The target is a type IV toxin-antitoxin system AbiEi family antitoxin from Vibrio.

Target sequence: HQVTTYPPVDNWEDILLQPGDVWGGEVAATQLTKYNHPHEILLFSRHQPVKYSIGHKELPPLKVIKPFWRESLKIAKPALVLLTMAELLLSKDARNREVAYLINDKYGEFNTLPL

Starting binder, the first template: MSEEKAKEFIKLIMKLFFQFLIKLERYEARGSKGSKEALVGIFIEYVIKLEKIREKVKSKKLSKEANKLLDNLIEFFVEIMVYRVRRILEEFKN

Folding the sequences together gives this model.
């Protein structure tokens, strides 16, 4: 729903996550596929972000959105996979659509998901 | 052990979820020609499919940890379904 935009991110991997925080969209896709770098930095969080290194103004901003799911739900890797596929398809970006199919093939086959 | 059975359920849930997303994508591609009844039909179809999976999971003697993980995953599936359907329904108001 509501997205809050914060200054450009130098390195998203250095951002300190707080309890319940979940990377979304292209960042989560990068974590799952080890593909290239994200062009959008999206974080699902109920908190104000912890101070982080500000990058060059041409780098993407940190976008924070409140989780739409109930706080009592824990986001394990299988749930992260669901969220990421949904986000990639929602973006209506052809590249993201291909990544969503790749994730589905990779994690829809046995031996690719931890219990 | 029960870990292999739990992994099979996770794969089934993942496959079902992707089918749901593609079905929604096809529905949205129809634009203004999509009906609210058809959208609700899609939602109900997948709720029923998930309830069938819940019944199958109950019939297995899985560990408490596996059952909790599967229940959590199914509930998250539903949360995403509700979220996506609500977003589409809001577009009907515009």
């Amino acid at each position: 729903h509501q997205v809050t935009t914060y200054p450009p991110v130098d390195n998203w991997e250095d951002i300190l996550l707080q309890p319940g925080d979940v990377w979304g969209g292209e960042v989560a896709a990068t974590q799952l596929t080890k593909y290239n770098h994200p062009h959008e930095i999206l974080l699902f969080s109920r908190h104000q972000p912890v101070k982080y290194s500000i990058g060059h103004k041409e780098l993407p901003p940190l976008k924070v959105i409140k989780p739409f799911w109930r706080e009592s739900l824990k986001i394990a890797k299988p749930a992260l996979v669901l969220l990421t596929m949904a986000e990639l398809l929602l973006s209506k970006d052809a590249r993201n659509r291909e990544v969503a199919y790749l994730i589905n093939d990779k994690y829809g086959e046995f031996n690719t998901l931890p219990l | 052990m029960s870990e292999e059975k739990a992994k099979e359920f996770i794969k089934l849930i993942m496959k079902l979820f992707f089918q749901f997303l593609i079905k929604l994508e096809r529905y949205e591609a129809r634009g203004s020609k999509g009906s609210k009844e058809a959208l609700v039909g899609i939602f109900i179809e997948y709720v029923i499919k998930l309830e069938k999976i819940r019944e199958k999971v109950k019939s297995k003697k899985l560990s408490k940890e596996a059952n909790k993980l599967l229940d959590n995953l199914i509930e998250f599936f539903v949360e995403i379904m509700v979220y996506r359907v609500r977003r589409i329904l809001e577009e009907f108001k515009n």

All structures here are computed models, and whether a mutation strengthens, weakens or preserves binding is likewise a computed judgment, not a measurement.

## Step 1: Lys7, Val47 and Tyr83

Q: The binder takes isoleucine in place of Lys7 on helix 1, lysine in place of Val47 on helix 2 and histidine in place of Tyr83 on helix 3. Lys7 only grazes the target's Leu113, Val47 has no steady contact, and Tyr83 packs on the target's Phe68. What happens to binding?

A: Predicted binding is much weaker, so the template stays as it is. Yet His83 still packs on Phe68, Ile7 lies loosely near Leu113 and Leu115, and Lys47 touches nothing steadily. These contacts don't explain so large a drop, and the three mutations can't be told apart.

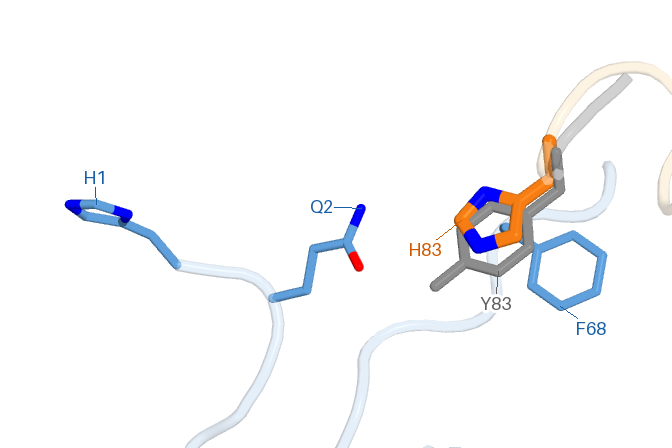
Histidine in place of the binder's Tyr83, with the old side chain in gray, the new one in orange and the target's His1, Gln2 and Phe68 in blue. In every panel, a dashed line is a polar contact in that particular model; the text follows the consensus of the predictions, so the two can differ.

## Step 2: Glu25

Q: Glu25, on helix 1, forms a salt bridge with the target's Arg97. What does leucine in place of Glu25 do, given that it can't keep that charge pair?

A: The calculation favors it, and Leu25 enters the template. The new side chain packs on the target's Leu90 and on Arg97 itself, while the binder's Arg84 also gains contact with Leu90. A few contacts disappear elsewhere, including those of Phe18 with Met85 and Ala100. Probably a nonpolar side chain suits the ground beside Leu90 better than a charged one.

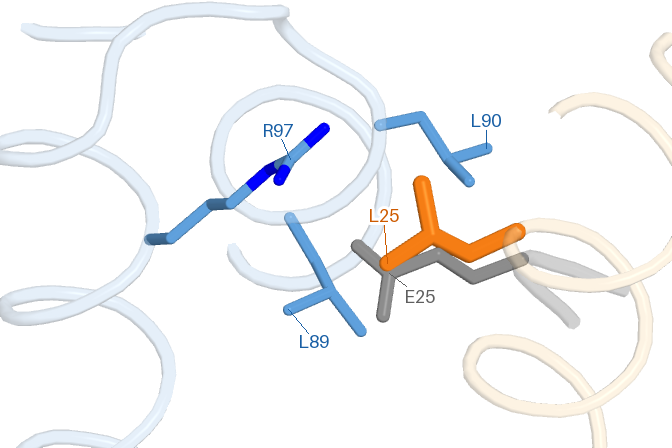
Leucine in place of the binder's Glu25, near the target's Leu89, Leu90 and Arg97.

## Step 3: Met14

Q: Met14, in the middle of helix 1, packs on the target's Pro78 and Val81. Does isoleucine in place of Met14, shorter and branched, change anything?

A: Predicted affinity holds about level, and the template is unchanged. Ile14 keeps Val81, gives up Pro78 and reaches Leu82, Met85 and Tyr107. One nonpolar side chain replaces another on a largely nonpolar surface, which may be why the balance barely moves.

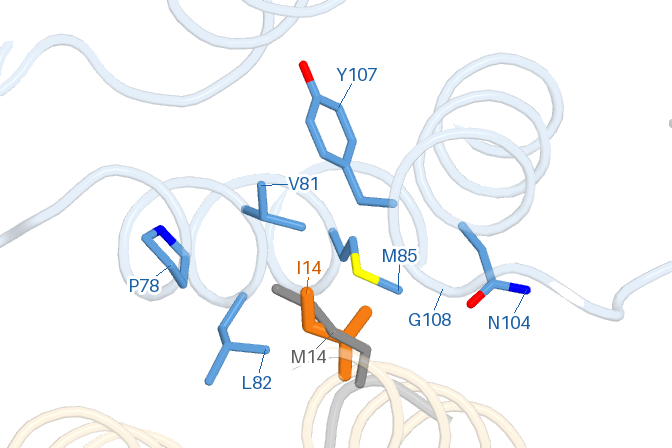
Isoleucine in place of the binder's Met14, with the target's Pro78, Val81, Leu82, Met85, Asn104, Tyr107 and Gly108.

## Step 4: Phe17, Leu73 and Phe76

Q: Three nonpolar residues change together: tyrosine in place of Phe17, phenylalanine in place of Leu73 and glutamine in place of Phe76. Phe17 packs on the target's Leu82 and Ala86; Leu73 on Pro78, Ala79 and Leu82; Phe76 on Trp69, Ile75, Ala79 and Leu83. Can the interface absorb all three?

A: The trio scores far below the template, which stays. The model no longer places the binder reliably, so no new contacts can be read. One plausible cause is polarity, since glutamine brings a polar group to a spot lined mostly by nonpolar residues, but the step doesn't isolate it.

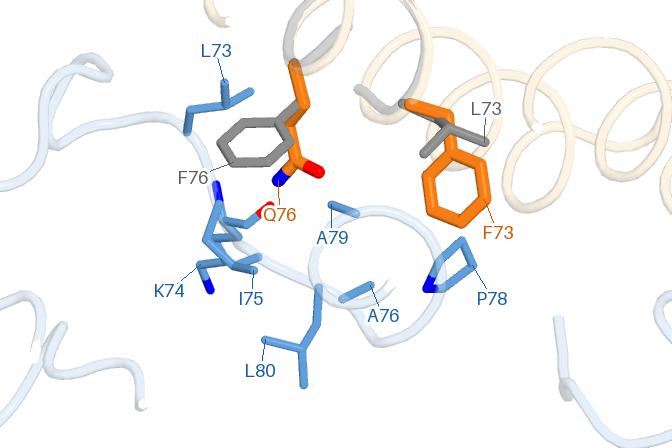
Glutamine in place of Phe76 and phenylalanine in place of Leu73, laid onto the earlier design's pose, with the target's Leu73 to Ala76 and Pro78 to Leu80.

## Step 5: Phe18, Leu25 and Phe76

Q: Now try tyrosine in place of Phe18, arginine in place of Leu25 and tyrosine in place of Phe76. Phe18 packs on the target's Tyr101 and Asn104, Leu25 on Leu90 and Arg97, and Phe76 on Trp69, Ile75, Ala79 and Leu83. How does the set fare?

A: It is strongly disfavored by the calculation, and the template stands. Again the predicted complex is too uncertain to show where the new side chains go. Arginine at position 25 would bring like charge toward the target's Arg97, a likely contributor, though the blame can't be assigned.

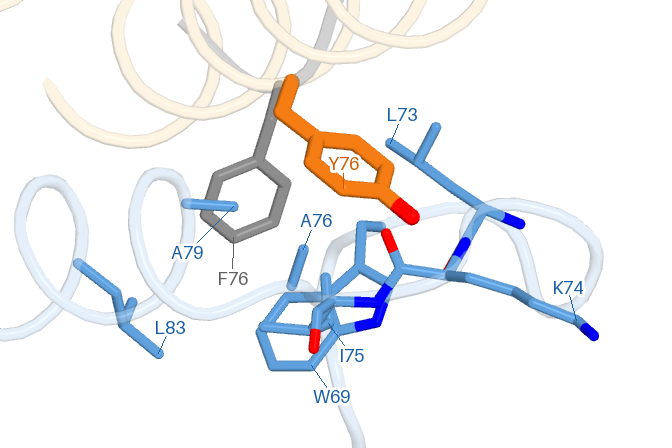
Tyrosine in place of the binder's Phe76, laid onto the earlier design's pose, with the target's Trp69, Leu73 to Ala76, Ala79 and Leu83.

## Step 6: Leu21, Phe76 and Arg87

Q: The next set is alanine in place of Leu21, tyrosine in place of Phe76 and lysine in place of Arg87. Leu21 packs on the target's Met85, Ala86, Leu89 and Leu90. Phe76 has the same four partners as before, and Arg87, late in helix 3, comes only loosely near His1. What is the result?

A: Predicted affinity decreases sharply, and nothing is carried forward. No dependable arrangement of the complex emerges. Alanine is much smaller than leucine and would probably give up packing at position 21, but the three mutations remain entangled.

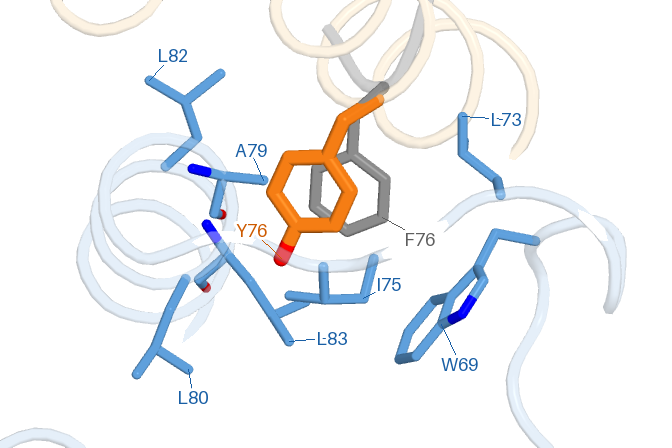
Tyrosine in place of the binder's Phe76, laid onto the earlier design's pose, with the target's Trp69, Leu73, Ile75, Ala79, Leu80, Leu82 and Leu83.

## Step 7: Lys11, Phe17 and Leu25

Q: Helix 1 takes methionine in place of Lys11, valine in place of Phe17 and tryptophan in place of Leu25. Lys11 packs on the target's Glu109, Phe17 on Leu82 and Ala86, and Leu25 on Leu90 and Arg97. Does resizing these side chains help?

A: The set ranks far below the template, which is kept. The model can't settle on a binding arrangement, so the new contacts are unknown. Valine probably fills less of the space that Phe17 occupies, but no single change can be held responsible.

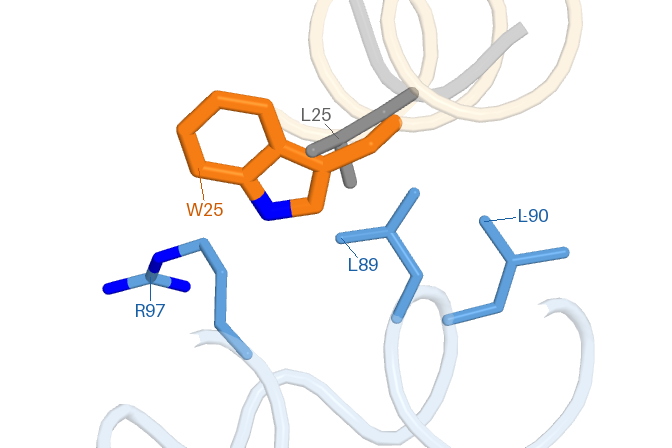
Tryptophan in place of the binder's Leu25, with the target's Leu89, Leu90 and Arg97.

## Step 8: Leu21, Leu25 and Ile80

Q: Glutamate in place of Leu21 and valine in place of Leu25 alter helix 1, and leucine in place of Ile80 alters helix 3. Leu21 packs on the target's Met85, Ala86, Leu89 and Leu90, Leu25 on Leu90 and Arg97, and Ile80 on Phe68 and Leu82. Which way does binding go?

A: Predicted binding is weaker, and the template remains. Glu21 keeps Ala86 and Leu89 but loses Met85 and Leu90, and Val25 makes only loose contact. Leu80, by contrast, keeps its partners and adds Leu83 and Ala86. The likelier costs therefore lie on helix 1, where a charged side chain now faces nonpolar neighbors.

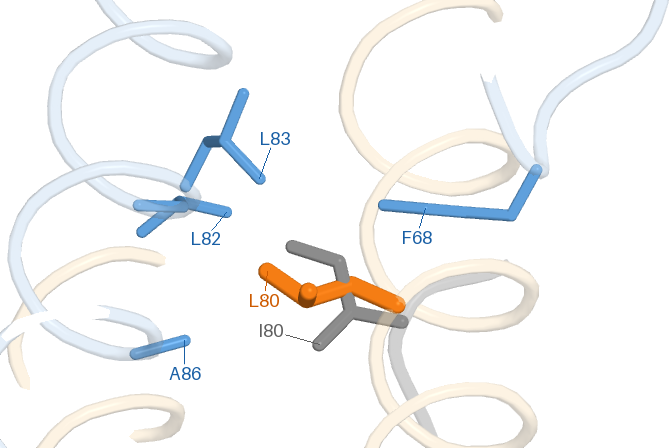
Leucine in place of the binder's Ile80, with the target's Phe68, Leu82, Leu83 and Ala86.

## Step 9: Met14, Ala29 and Glu75

Q: Isoleucine in place of Met14 returns, now with lysine in place of Ala29 and aspartate in place of Glu75. Met14 packs on the target's Pro78 and Val81, Ala29 has no steady contact, and Glu75 forms a salt bridge with Arg70 and packs on the target's Leu73. Is the combination worth keeping?

A: Yes: it scores above the template, and all three mutations are carried forward. Ile14 reaches Val81, Leu82, Met85, Tyr107 and Gly108, and Asp75 keeps the salt bridge but not the packing. Lys29 sits near Arg97, a like charge that should not help. Isoleucine alone was neutral in step 3, so the gain may depend on the combination; the contacts don't settle it.

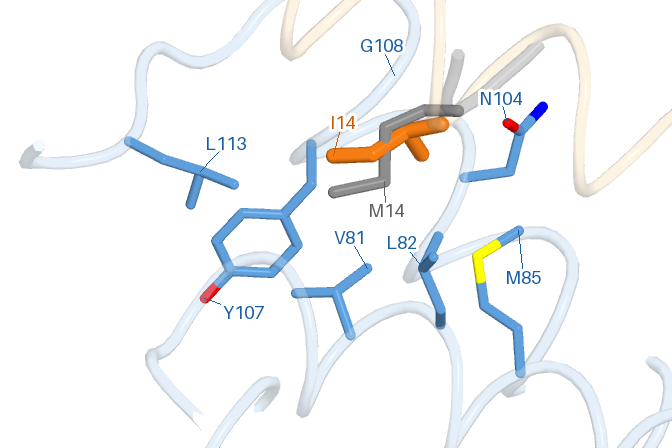
Isoleucine in place of the binder's Met14, with the target's Val81, Leu82, Met85, Asn104, Tyr107, Gly108 and Leu113.

## Step 10: Ala6, Glu79 and Tyr83

Q: Consider leucine in place of Ala6, leucine in place of Glu79 and histidine in place of Tyr83. Ala6 has no steady contact. Glu79 packs on the target's Trp69 and Leu73 and forms a salt bridge with Arg70, while Tyr83 packs on Phe68. Does losing an acid near Arg70 matter?

A: Overall, predicted affinity is essentially unchanged, and the template stays. Leu79 packs on Phe68 and Trp69, and His83 still packs on Phe68. The salt bridge from Asp75 to Arg70 disappears too. New nonpolar packing may offset the lost charge pairs.

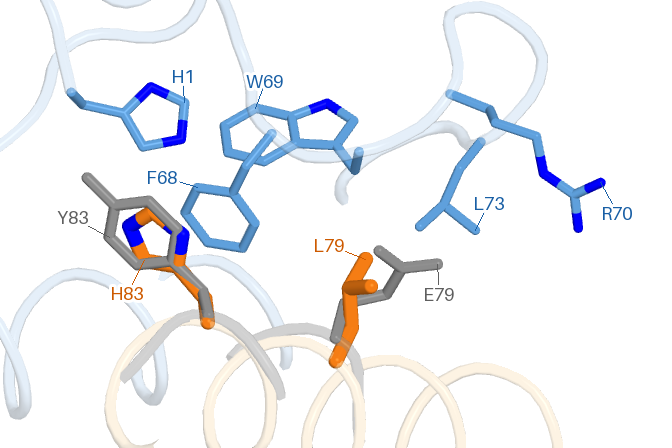
Leucine in place of Glu79 and histidine in place of Tyr83, with the target's His1, Phe68, Trp69, Arg70 and Leu73.

## Step 11: Leu24, Glu28 and Tyr83

Q: What follows from tyrosine in place of Leu24, asparagine in place of Glu28 and glycine in place of Tyr83? Leu24 only skims the target's Leu90, Glu28 has no steady contact, and Tyr83 packs on Phe68.

A: Predicted binding is far weaker, and the template is retained. The modelled complex is not reliable enough to read. Glycine has no side chain to pack on Phe68, which may contribute, but the other two mutations could matter as well.

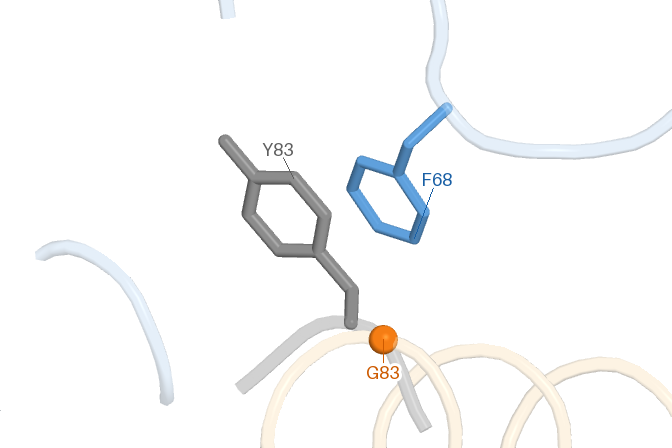
Glycine in place of the binder's Tyr83, near the target's Phe68.

## Step 12: Met1, Ala6 and Glu79

Q: Serine in place of Met1 and leucine in place of Ala6 alter residues without steady target contacts. Arginine in place of Glu79 alters one that packs on the target's Trp69 and Leu73 and forms a salt bridge with Arg70. Does the template give way?

A: It does not, for this version is heavily disfavored by the calculation. Its predicted placement is too unsure to yield contacts. Reversing the charge at position 79 would set arginine against the target's Arg70, a probable source of repulsion, though not one isolated here.

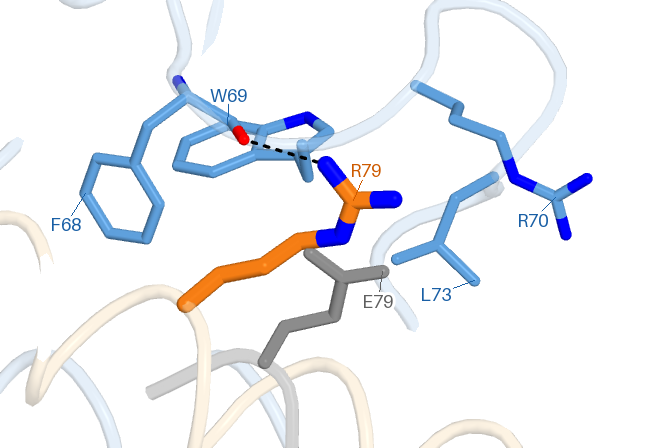
Arginine in place of the binder's Glu79, with the target's Phe68, Trp69, Arg70 and Leu73.

## Step 13: Lys15, Leu21 and Leu73

Q: The set is phenylalanine in place of Lys15, lysine in place of Leu21 and isoleucine in place of Leu73. Lys15 lightly brushes the target's Asn104 and Gly108. Leu21 packs on Met85, Ala86, Leu89 and Leu90, and Leu73 on Pro78, Ala79 and Leu82. What does the calculation say?

A: It puts the set well below the template, which stands. No firm binding arrangement is predicted. Lysine would place a charge among the nonpolar partners of Leu21, a likely penalty, but its share of the loss is unknown.

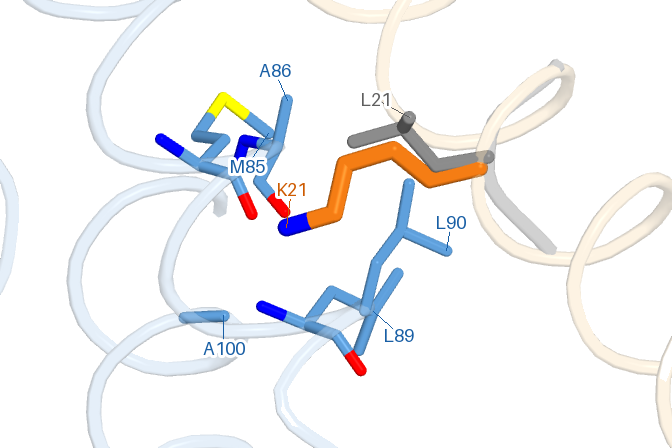
Lysine in place of the binder's Leu21, laid onto the earlier design's pose, with the target's Met85, Ala86, Leu89, Leu90 and Ala100.

## Step 14: Asp75, Phe76 and Arg84

Q: Helix 3 takes glutamate in place of Asp75, alanine in place of Phe76 and histidine in place of Arg84. Asp75 forms a salt bridge with the target's Arg70. Phe76 packs on Trp69, Ile75, Ala79 and Leu83, and Arg84 packs on Leu90 and forms a salt bridge with the target's Glu87. Can so much contact be traded away?

A: Apparently so: predicted affinity increases, and all three mutations join the template. Glu75 keeps the salt bridge and regains packing on the target's Leu73. Ala76 touches only Ala79, and His84 keeps Leu90 but not the charge pair. Elsewhere, Phe18 gains Ala100, Ile80 gains Leu83, and the side chain of Asn72 hydrogen-bonds to the backbone of Lys74. These gains may compensate, but the step doesn't separate the mutations.

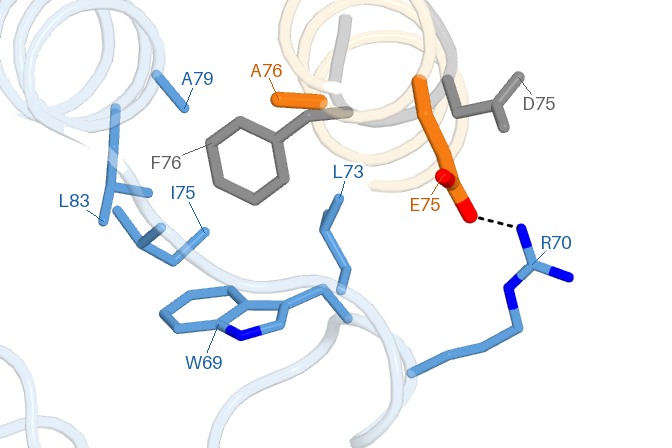
Alanine in place of Phe76 and glutamate in place of Asp75, with the target's Trp69, Arg70, Leu73, Ile75, Ala79 and Leu83.

## Step 15: Lys56, Lys60 and Arg87

Q: On helix 2, arginine replaces Lys56 and alanine replaces Lys60; on helix 3, leucine goes in place of Arg87. The side chain of Lys56 hydrogen-bonds to the backbone of the target's Pro114, Lys60 has no steady contact, and Arg87 lies loosely near His1 and Leu90. Is there a net effect?

A: Hardly any: predicted binding is about as strong as before, and the template stays. Arg56 loses the hydrogen bond, Ala60 touches nothing steadily, and Leu87 packs on His1. Leu25 no longer packs on Leu90. The small gain and the small losses may cancel.

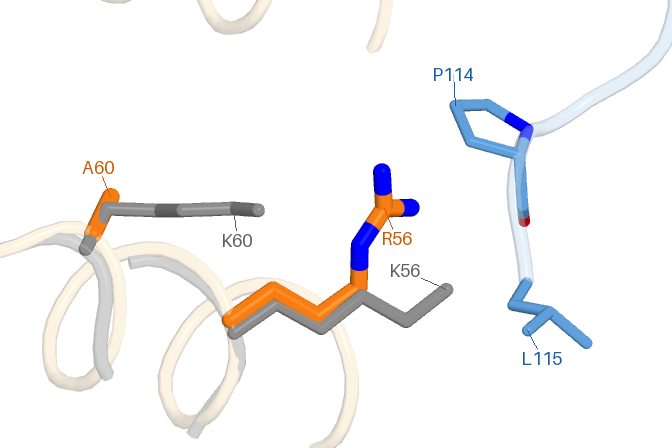
Arginine in place of Lys56 and alanine in place of Lys60, near the target's Pro114 and Leu115.

## Step 16: Arg87

Q: Leucine in place of Arg87 is now tried alone. The arginine is only loosely near the target's His1 and Leu90. Does this position matter by itself?

A: The mutation scores level with the template, which is kept. Leu87 makes no steady contact, while Ile22 gains Tyr101 and His84 gains Ala86. Since the arginine held little to begin with, little is probably lost.

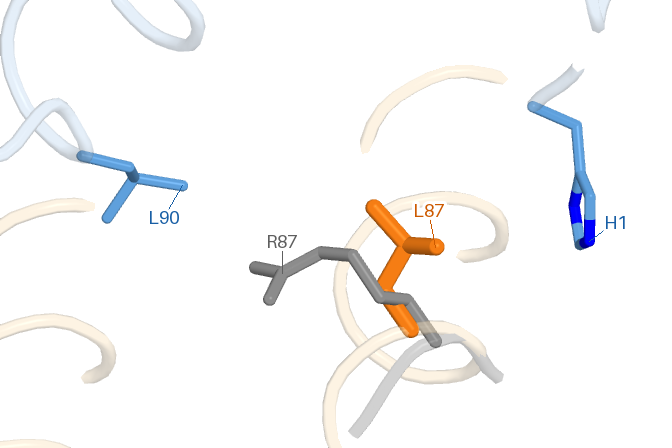
Leucine in place of the binder's Arg87, with the target's His1 and Leu90.

## Step 17: Glu3, Glu79 and Tyr83

Q: Leucine in place of Glu3 joins leucine in place of Glu79 and histidine in place of Tyr83. Glu3 has no steady contact. Glu79 packs on the target's Trp69 and Leu73 and forms a salt bridge with Arg70, and Tyr83 packs on His1 and Phe68 and hydrogen-bonds with His1. How does this compare?

A: Predicted affinity stays about the same, and the template is not replaced. Leu79 sits only loosely by Phe68, Trp69 and Leu73, His83 keeps Phe68 but not His1, and Leu3 adds no steady contact. Ile22 gains Tyr101. The contacts lost outnumber those gained, so they don't explain the level result.

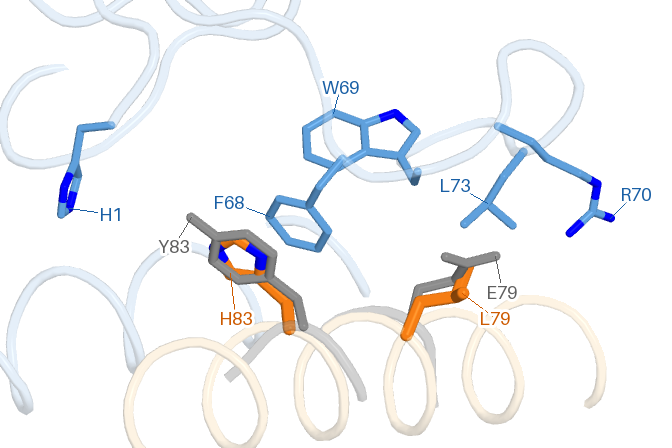
Leucine in place of Glu79 and histidine in place of Tyr83, with the target's His1, Phe68, Trp69, Arg70 and Leu73.

## The best design

The best design overall is the template set in step 14, with predicted binding far stronger than the starting binder's.

Final sequence: MSEEKAKEFIKLIIKLFFQFLIKLLRYEKRGSKGSKEALVGIFIEYVIKLEKIREKVKSKKLSKEANKLLDNLIEAFVEIMVYHVRRILEEFKN

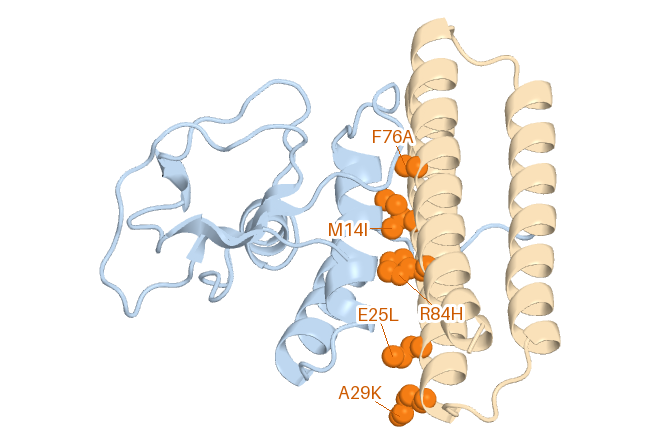
The whole final complex, with the target in pale blue, the binder in pale orange and the side chains that differ from the start as orange spheres.

## What this target wants from a binder

The predictions favor a nonpolar face on helix 1, with Ile10, Ile14, Phe17, Phe18, Leu21 and Leu25 lying along the target's Pro78, Val81, Leu82, Met85, Ala86, Leu89 and Leu90. Leucine at position 25 has the clearest support, because it was tested alone against glutamate. At position 21, alanine, glutamate and lysine all appear in sets that lose, so leucine looks best kept. Position 14 accepts methionine or isoleucine.

On helix 3, Leu73 and Ile80 continue the nonpolar contact, and every set that replaces either one loses. An acid at position 75 suits the target's Arg70, and either length appears in a favored set. At position 79, glutamate or leucine is tolerated, while arginine is best avoided. Position 76 doesn't need a large side chain: alanine appears in a favored set, glutamine and tyrosine only in losing ones. At position 83, tyrosine packs on Phe68, and histidine can stand in for it in some sets.

The predictions caution against placing charge among the nonpolar helix 1 contacts, or positive charge beside Arg70 or Arg97, although Lys29 is carried in a favored set. Most of these cautions rest on mutations made together, so they are leads to test singly.